Target, large ribosomal subunit protein uL16 from Chlamydia trachomatis serovar D: MLMPKRTKFRKQQKGQFAGLSKGATFVDFGEFGMQTLERGWITSRQIEACRVAINRYLKRKGKVWIRVFPDKSVTKKPAETRMGKGKGAPDHWVVVVRPGRILFEVANVSKEDAQDALRRAAAKLGIRTRFVKRVERV

Starting minibinder: QEMTLDELAREYLISRIELMHAEDEGEPVDEALLERIKDLFDRMQAKLKEQGDDDVNQFVLEYLRRQ

Predicted complex (target, then binder):
């Protein structure tokens, strides 16, 4: 019901994963951010783990922004060949990220606290990331 | 008529996914969309504080799981 018009996602999936991120490469909501250095798939479970890690370290102080939301379903087909009619139900959800994309942002905390919080969150992901700071644009 | 937390979360997710897709396509940042997202976040946070909470991200992710 709330799902986007998913037929459009199919035409974008193919050939859209190469290269660097075209957008979301700057901190836009907070003061500090976690930027991926690698291409990858991030699960909803990993996003949740990151949120928990940041909130736990910051003791729920400051403001946290999630920059990616899992919009791609992954199904797990039974080994049964005939299968339950085409595809199985969605097993979990992921988001595809490319190098340069900001994944999380924080605000209203010190730089040192942000670095530590985001480092702990990055440990929940299987990709390399770096700490970035908001810069003024034009 | 005041929007419920679920209605706010729905509009927030729609807006965040719209932004994410525009970013994936390299489209210019839509400042009006950014302002709407920030407004929805703040409105959810205010309602959550009335209930003794303030974690918008947790609420939104839990809402997404229910869909």
């Amino acid at each position: 019901m709330l799902m986007p018009k998913r037929t459009k996602f199919r035409k974008q999936q193919k050939g859209q994963f190469a290269g660097l991120s075209k957008g979301a490469t700057f901190v836009d909501f907070g003061e500090f951010g976690m930027q991926t250095l690698e291409r990858g798939w991030i699960t909803s479970r990993q996003i949740e783990a990151c949120r928990v890690a940041i909130n736990r370290y910051l003791k729920r102080k400051g403001k946290v922004w999630i920059r990616v939301f899992p919009d791609k379903s992954v199904t797990k087909k039974p080994a049964e060949t005939r299968m339950g009619k085409g595809k199985g139900a969605p097993d979990h959800w992921v988001v595809v990220v490319r190098p340069g994309r900001i994944l999380f942002e924080v605000a209203n905390v010190s730089k040192e606290d942000a670095q530590d919080a985001l480092r702990r969150a990055a440990a929940k992901l299987g990709i390399r990331t770096r700490f970035v700071k908001r810069v003024e644009r034009v | 008529q005041e929007m419920t937390l679920d209605e706010l979360a729905r509009e927030y997710l729609i807006s965040r996914i719209e932004l994410m897709h525009a970013e994936d396509e390299g489209e210019p940042v839509d400042e009006a969309l950014l302002e709407r997202i920030k407004d929805l976040f703040d409105r959810m946070q205010a309602k959550l504080k009335e209930q003794g909470d303030d974690d918008v991200n947790q609420f939104v992710l839990e809402y997404l799981r229910r869909q």

All structures and binding effects described here are computed predictions, not measurements.

The first mutant carries Phe41Tyr in binder helix 2, where the phenylalanine rests against target Lys63 and Trp65. Predicted binding is reduced, so the starting design remains the baseline. Tyrosine keeps both contacts and adds a hydrogen bond to the target's Val64 backbone, which leaves the loss unexplained.

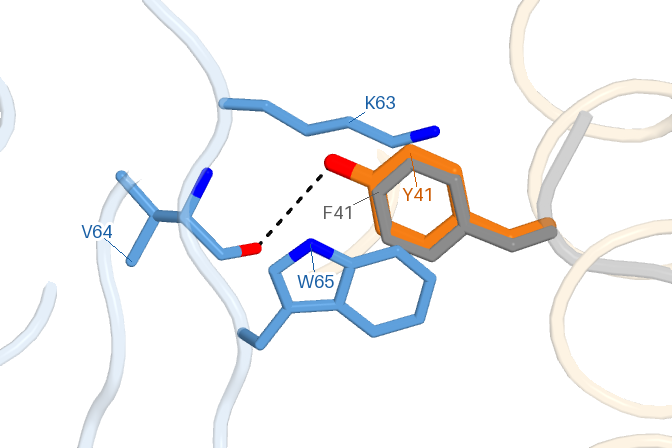
Phe41Tyr, with the old side chain gray, the new one orange, and target Lys63, Val64 and Trp65 blue. These views use one predicted model apiece and draw its polar contacts as dashes; the text goes by what most predictions agree on, which may be fewer bonds.

Asp24Tyr replaces a helix 1 carboxylate that forms a salt bridge with target Arg101. The substitution reduces predicted binding. The ring lies against target Arg6 and Phe9 instead, probably a poor exchange for the charge pair, while binder Leu13 and Arg16 lose their packing against target Phe69.

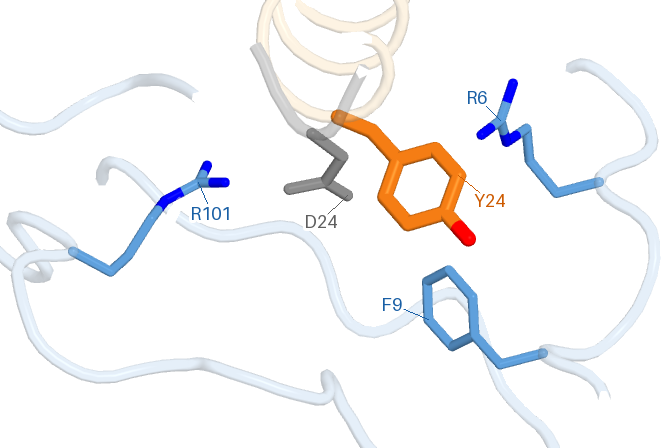
Asp24Tyr with target Arg6, Phe9 and Arg101.

Glu23Phe is paired with Lys38Tyr. Binder Glu23 contacts target Gly23 and Ala24 and bridges to Arg67 and Arg101, while Lys38 leans on target Phe29. Predicted binding is greatly reduced, and the binder cannot be placed reliably. The rings may be too bulky, but neither can be blamed individually.

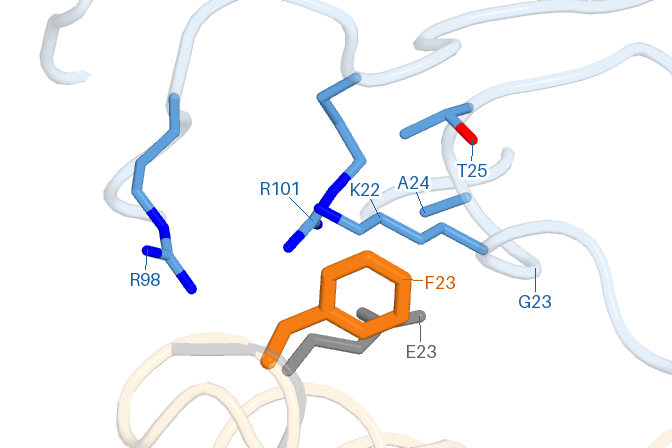
Glu23Phe, with the old binder overlaid on the new pose, near target Gly23, Ala24 and Arg101.

Met20Gln and Leu34Ile alter a helix 1 methionine lying against target Val68, Phe69, Asp71 and Val95, and a helix 2 leucine touching target Phe29. Predicted binding is improved, and this mutant becomes the baseline. Gln20 hydrogen-bonds to the target's Phe69 backbone and to Asp71, while Ile34 stays on Phe29. An amide plausibly suits these polar groups better than methionine does, although the two substitutions are not tested separately.

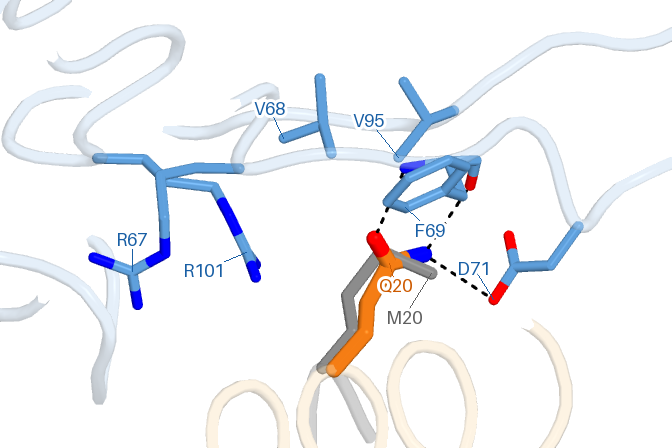
Met20Gln among target Val68, Phe69, Asp71 and Val95.

The next mutant combines Arg16Ile, Gln20Ser, Asn57Trp and Gln58Tyr. Binder Arg16, Gln20 and Asn57 hydrogen-bond to the target backbone at Ile66, Phe69 and Val64, respectively, and Gln58 touches target Arg51. Predicted binding is sharply reduced, with no dependable model of the complex. Replacing several side chains that bond to the target backbone probably removes interactions that align the binder.

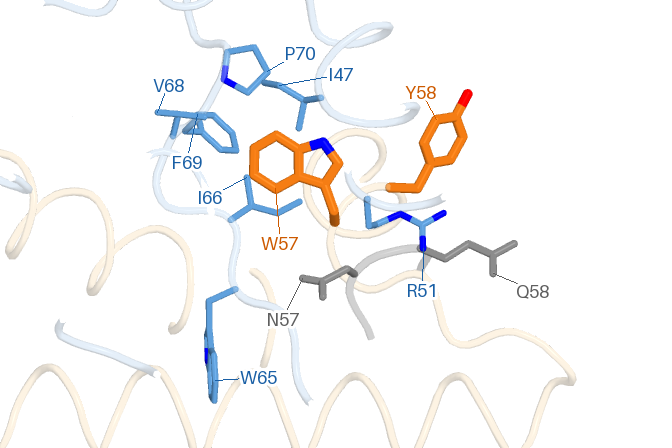
Asn57Trp and Gln58Tyr near target Ile47, Arg51 and Ile66.

Gln20Val, Glu23Val, Gly26Tyr and Phe41Trp come together. They change the binder's polar partners for target Asp71 and Arg101, a loop glycine grazing target Lys22, and the ring beside target Trp65. A large reduction in predicted binding follows, and the binder's placement is uncertain. Valine cannot reproduce the glutamine's hydrogen bonds, and the larger aromatics may crowd the surface, but the cause is unresolved.

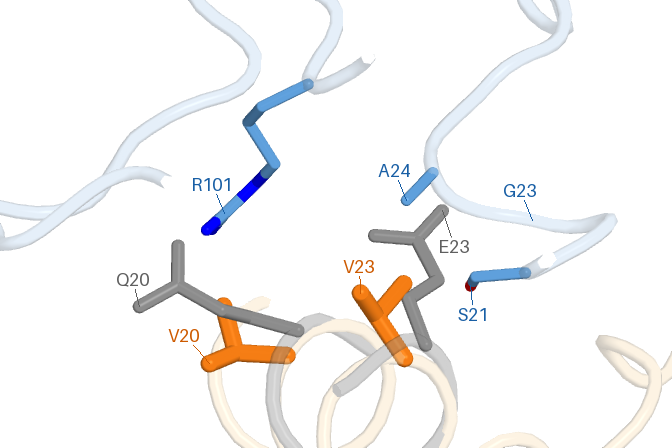
Glu23Val and Gln20Val, with the old binder overlaid on the new pose, near target Gly23, Ala24 and Arg101.

Asp24Glu lengthens the acid paired with target Arg101, while Phe41Glu replaces the ring against target Lys63 and Trp65. Together they reduce predicted binding. Glu24 bridges to target Arg98 and Arg101, and Glu41 to Lys63, but the Trp65 contact disappears and binder Leu19, Ile34 and Ile37 all leave target Phe29. The added charge pairs apparently cannot repay the lost nonpolar packing.

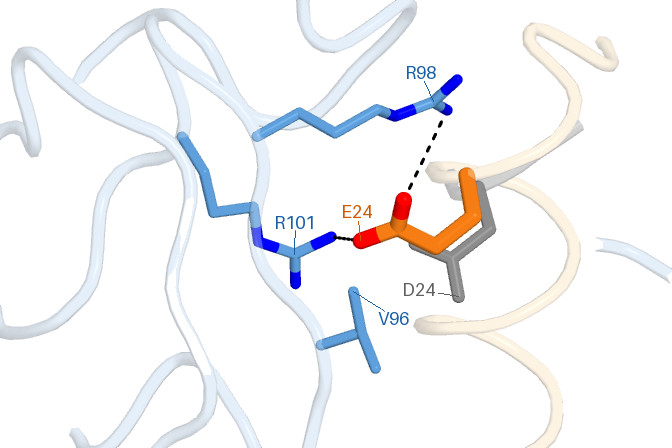
Asp24Glu with target Val96, Arg98 and Arg101.

Asp42Gln neutralizes the helix 2 residue that forms a salt bridge with target Lys63. Predicted binding is greatly reduced. Glutamine finds no lasting partner, binder Ile34 and Ile37 lose target Phe29, and helix 1 picks up contacts with target Arg6 and Phe9. This shift suggests that the salt bridge helps hold helix 2 in position.

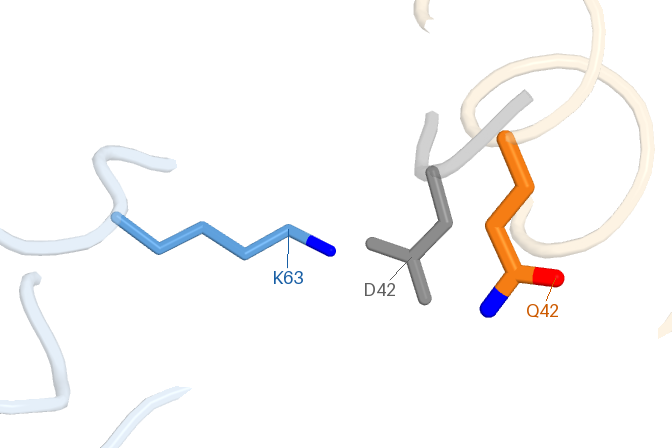
Asp42Gln with target Lys63.

Ile37Gln puts a polar side chain where helix 2 meets target Phe29. The substitution improves predicted binding and joins the baseline. Glutamine touches the same ring, so the contacts offer no clear explanation. Its methylenes may preserve the packing while its amide tolerates solvent better.

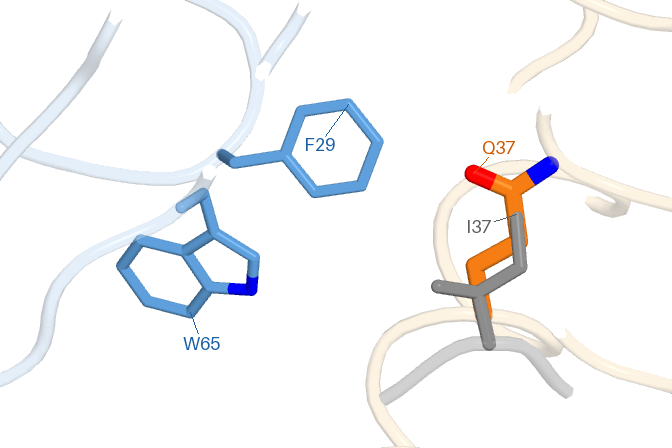
Ile37Gln beside target Phe29 and Trp65.

Another mutant brings together Ala9Val, Phe41Tyr, Lys49Glu and Gln58Glu. Binder Ala9 and Lys49 have no persistent target contacts, Phe41 sits against target Lys63 and Trp65, and Gln58 meets target Arg51. Predicted binding is essentially unchanged, and the baseline stays. Tyr41 again bonds to the target's Val64 backbone, and Glu58 touches Arg51 without forming a salt bridge. The other substitutions, or the newer baseline, may offset the earlier cost of tyrosine.

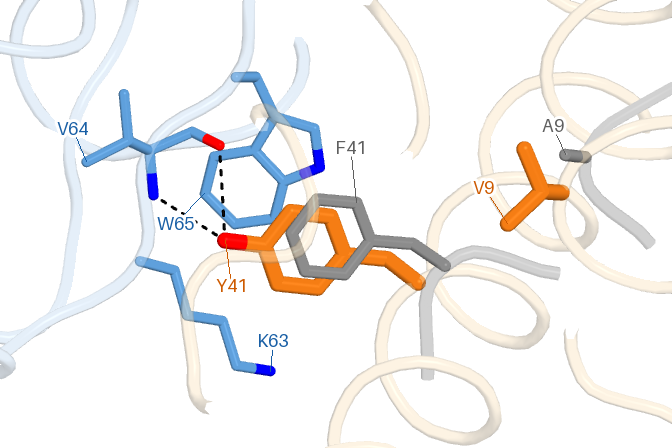
Phe41Tyr and Ala9Val, shown with target Lys63, Val64 and Trp65.

Gln37Trp and Val60Ile enlarge a residue on target Phe29 and a helix 3 residue that just brushes target Phe69. Predicted binding is strongly reduced, and no trustworthy arrangement emerges. Since both isoleucine and glutamine fit at binder position 37, tryptophan may be too large, though Ile60 could also contribute.

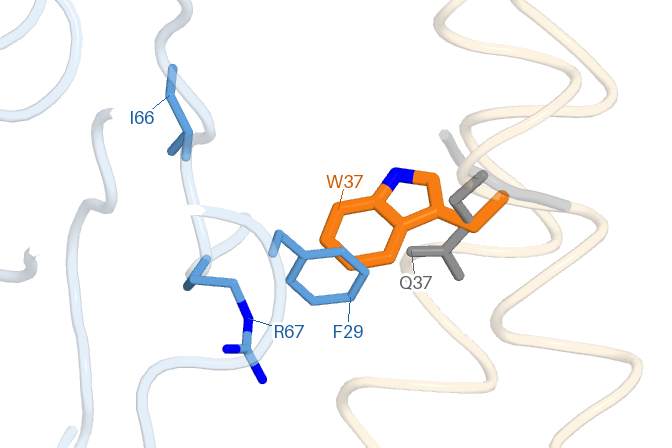
Gln37Trp near target Phe29, Ile66 and Arg67.

Glu25Ala trims a helix 1 side chain that only skims target Gln12, Lys14 and Lys22. With predicted binding about the same, the substitution is not adopted. Alanine retains a faint contact with Lys22, suggesting that the glutamate contributes little despite the lysines nearby.

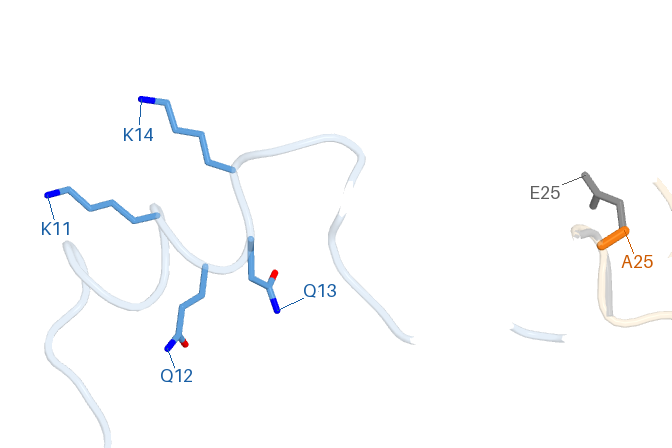
Glu25Ala near target Lys11, Gln12, Gln13 and Lys14.

Glu25Ala recurs alongside His21Glu, Lys38Asp and Phe41Ala. In the baseline, His21 hydrogen-bonds to target Asp71, Lys38 touches target Phe29, and Phe41 lies on target Lys63 and Trp65. The combination greatly reduces predicted binding and leaves the binder without a reliable position. Repulsion between Glu21 and target Asp71, and lost packing along helix 2, are both plausible causes.

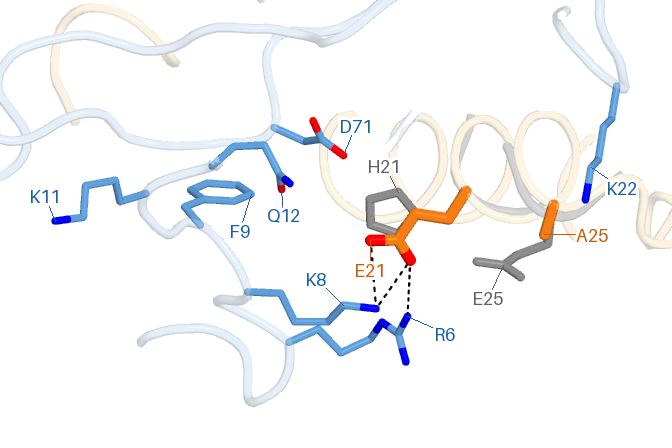
His21Glu and Glu25Ala with target Arg6, Phe9, Lys22 and Asp71.

Arg16Met and Ile34Lys replace the arginine that bonds to the target's Ile66 backbone and rests on Phe69, and the isoleucine against target Asp28 and Phe29. Predicted binding is reduced by a wide margin. Lys34 keeps Phe29 and gains a salt bridge to Asp28, but Met16 makes only glancing contacts, and binder Leu61 loses target Ile47 and Ile66. Methionine's inability to supply the arginine's hydrogen bond is a likely factor, though it is not isolated here.

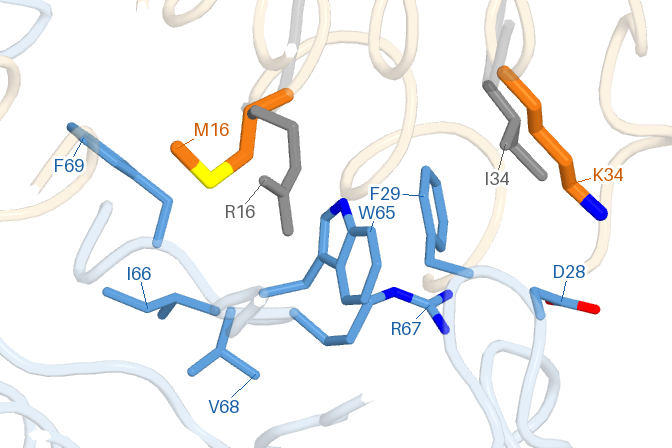
Arg16Met and Ile34Lys with target Asp28, Phe29, Ile66 and Phe69.

Ile17Phe is combined with Phe41Tyr, Gln45Glu and Gln58Glu. Binder Ile17 scarcely reaches target Phe69 and Gln45 has no stable partner, while Phe41 meets target Lys63 and Trp65, and Gln58 meets Arg51. Predicted binding is slightly improved, and all four enter the baseline. Phe17 nestles among target Phe9, Arg10, Phe69, Pro70 and Asp71. Tyr41 bonds to the target's Val64 backbone and Glu45 grazes Lys63, while binder His21 loses its bond to Asp71. The ring at position 17 may help by filling space that isoleucine leaves open, but the gain belongs to the whole set.

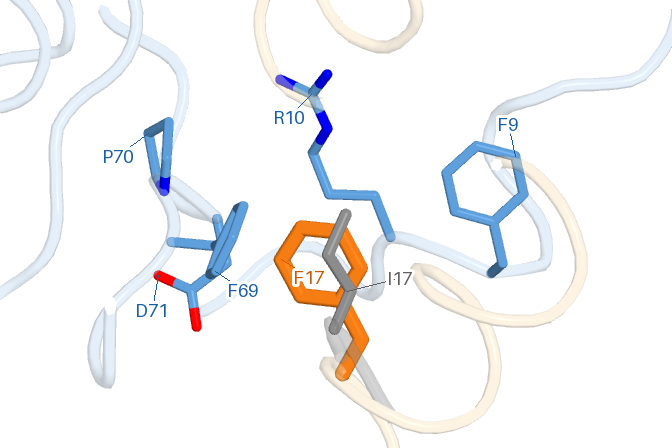
Ile17Phe among target Phe9, Arg10, Phe69, Pro70 and Asp71.

Glu23Gly removes a side chain that touches target Gly23 and Ala24, bridges to Arg67 and Arg101, and sits near the like-charged Asp28. Predicted binding is effectively unchanged, so the baseline keeps glutamate. The backbone hydrogen bond to target Gly23 survives, and binder Gln20 gains packing against target Val68 and Phe69. Those contacts and relief from Asp28 repulsion may balance the lost salt bridges.

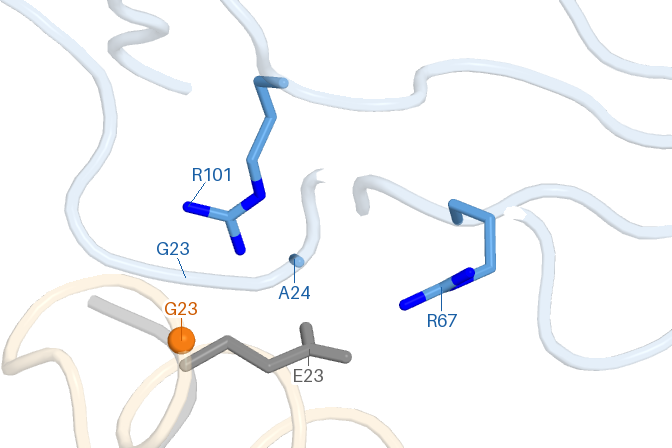
Glu23Gly with target Gly23, Ala24, Arg67 and Arg101.

The best design carries Ile17Phe, Met20Gln, Leu34Ile, Ile37Gln, Phe41Tyr, Gln45Glu and Gln58Glu. Its predicted binding is greatly improved over the start, and its interface is modelled with confidence.

Final sequence: QEMTLDELAREYLISRFELQHAEDEGEPVDEALIERQKDLYDRMEAKLKEQGDDDVNEFVLEYLRRQ

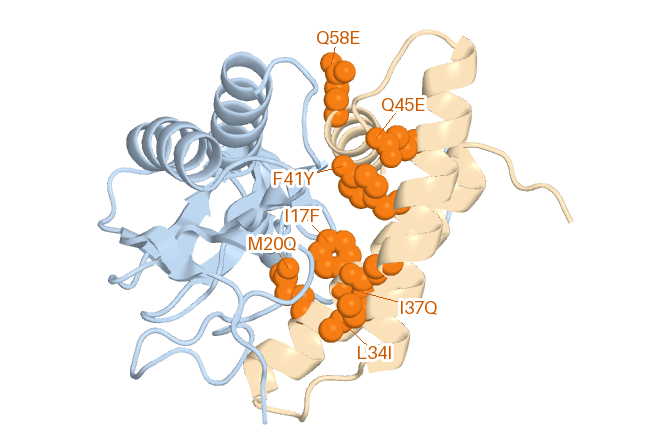
The final complex, with the target pale blue, the binder pale orange, and side chains that differ from the start as orange spheres.

The predictions favor a binder that hydrogen-bonds to the target backbone from Val64 to Phe69, using arginine at 16, glutamine at 20 and asparagine at 57, and surrounds those bonds with packing. Binder Leu19, Ile34 and Gln37 cover target Phe29 with medium-sized side chains, while Leu13, Phe17, Leu61 and Leu64 cover the surface around target Phe9, Phe69 and Pro70. Position 41 appears to want phenylalanine or tyrosine against target Trp65, with no demonstrated advantage for the hydroxyl. Single substitutions support glutamine at 37, aspartate at 24 facing target Arg101, and especially aspartate at 42 facing target Lys63. The binder's glutamates at 23 and 25 can each be trimmed with little predicted effect.

The predictions disfavor neutralizing binder Asp42, giving up packing on target Phe29 and Trp65 for extra salt bridges, and replacing the side chains that bond to the target backbone. Bulky aromatics at binder positions 23, 37 and 57 also merit caution, although each appears only alongside other substitutions.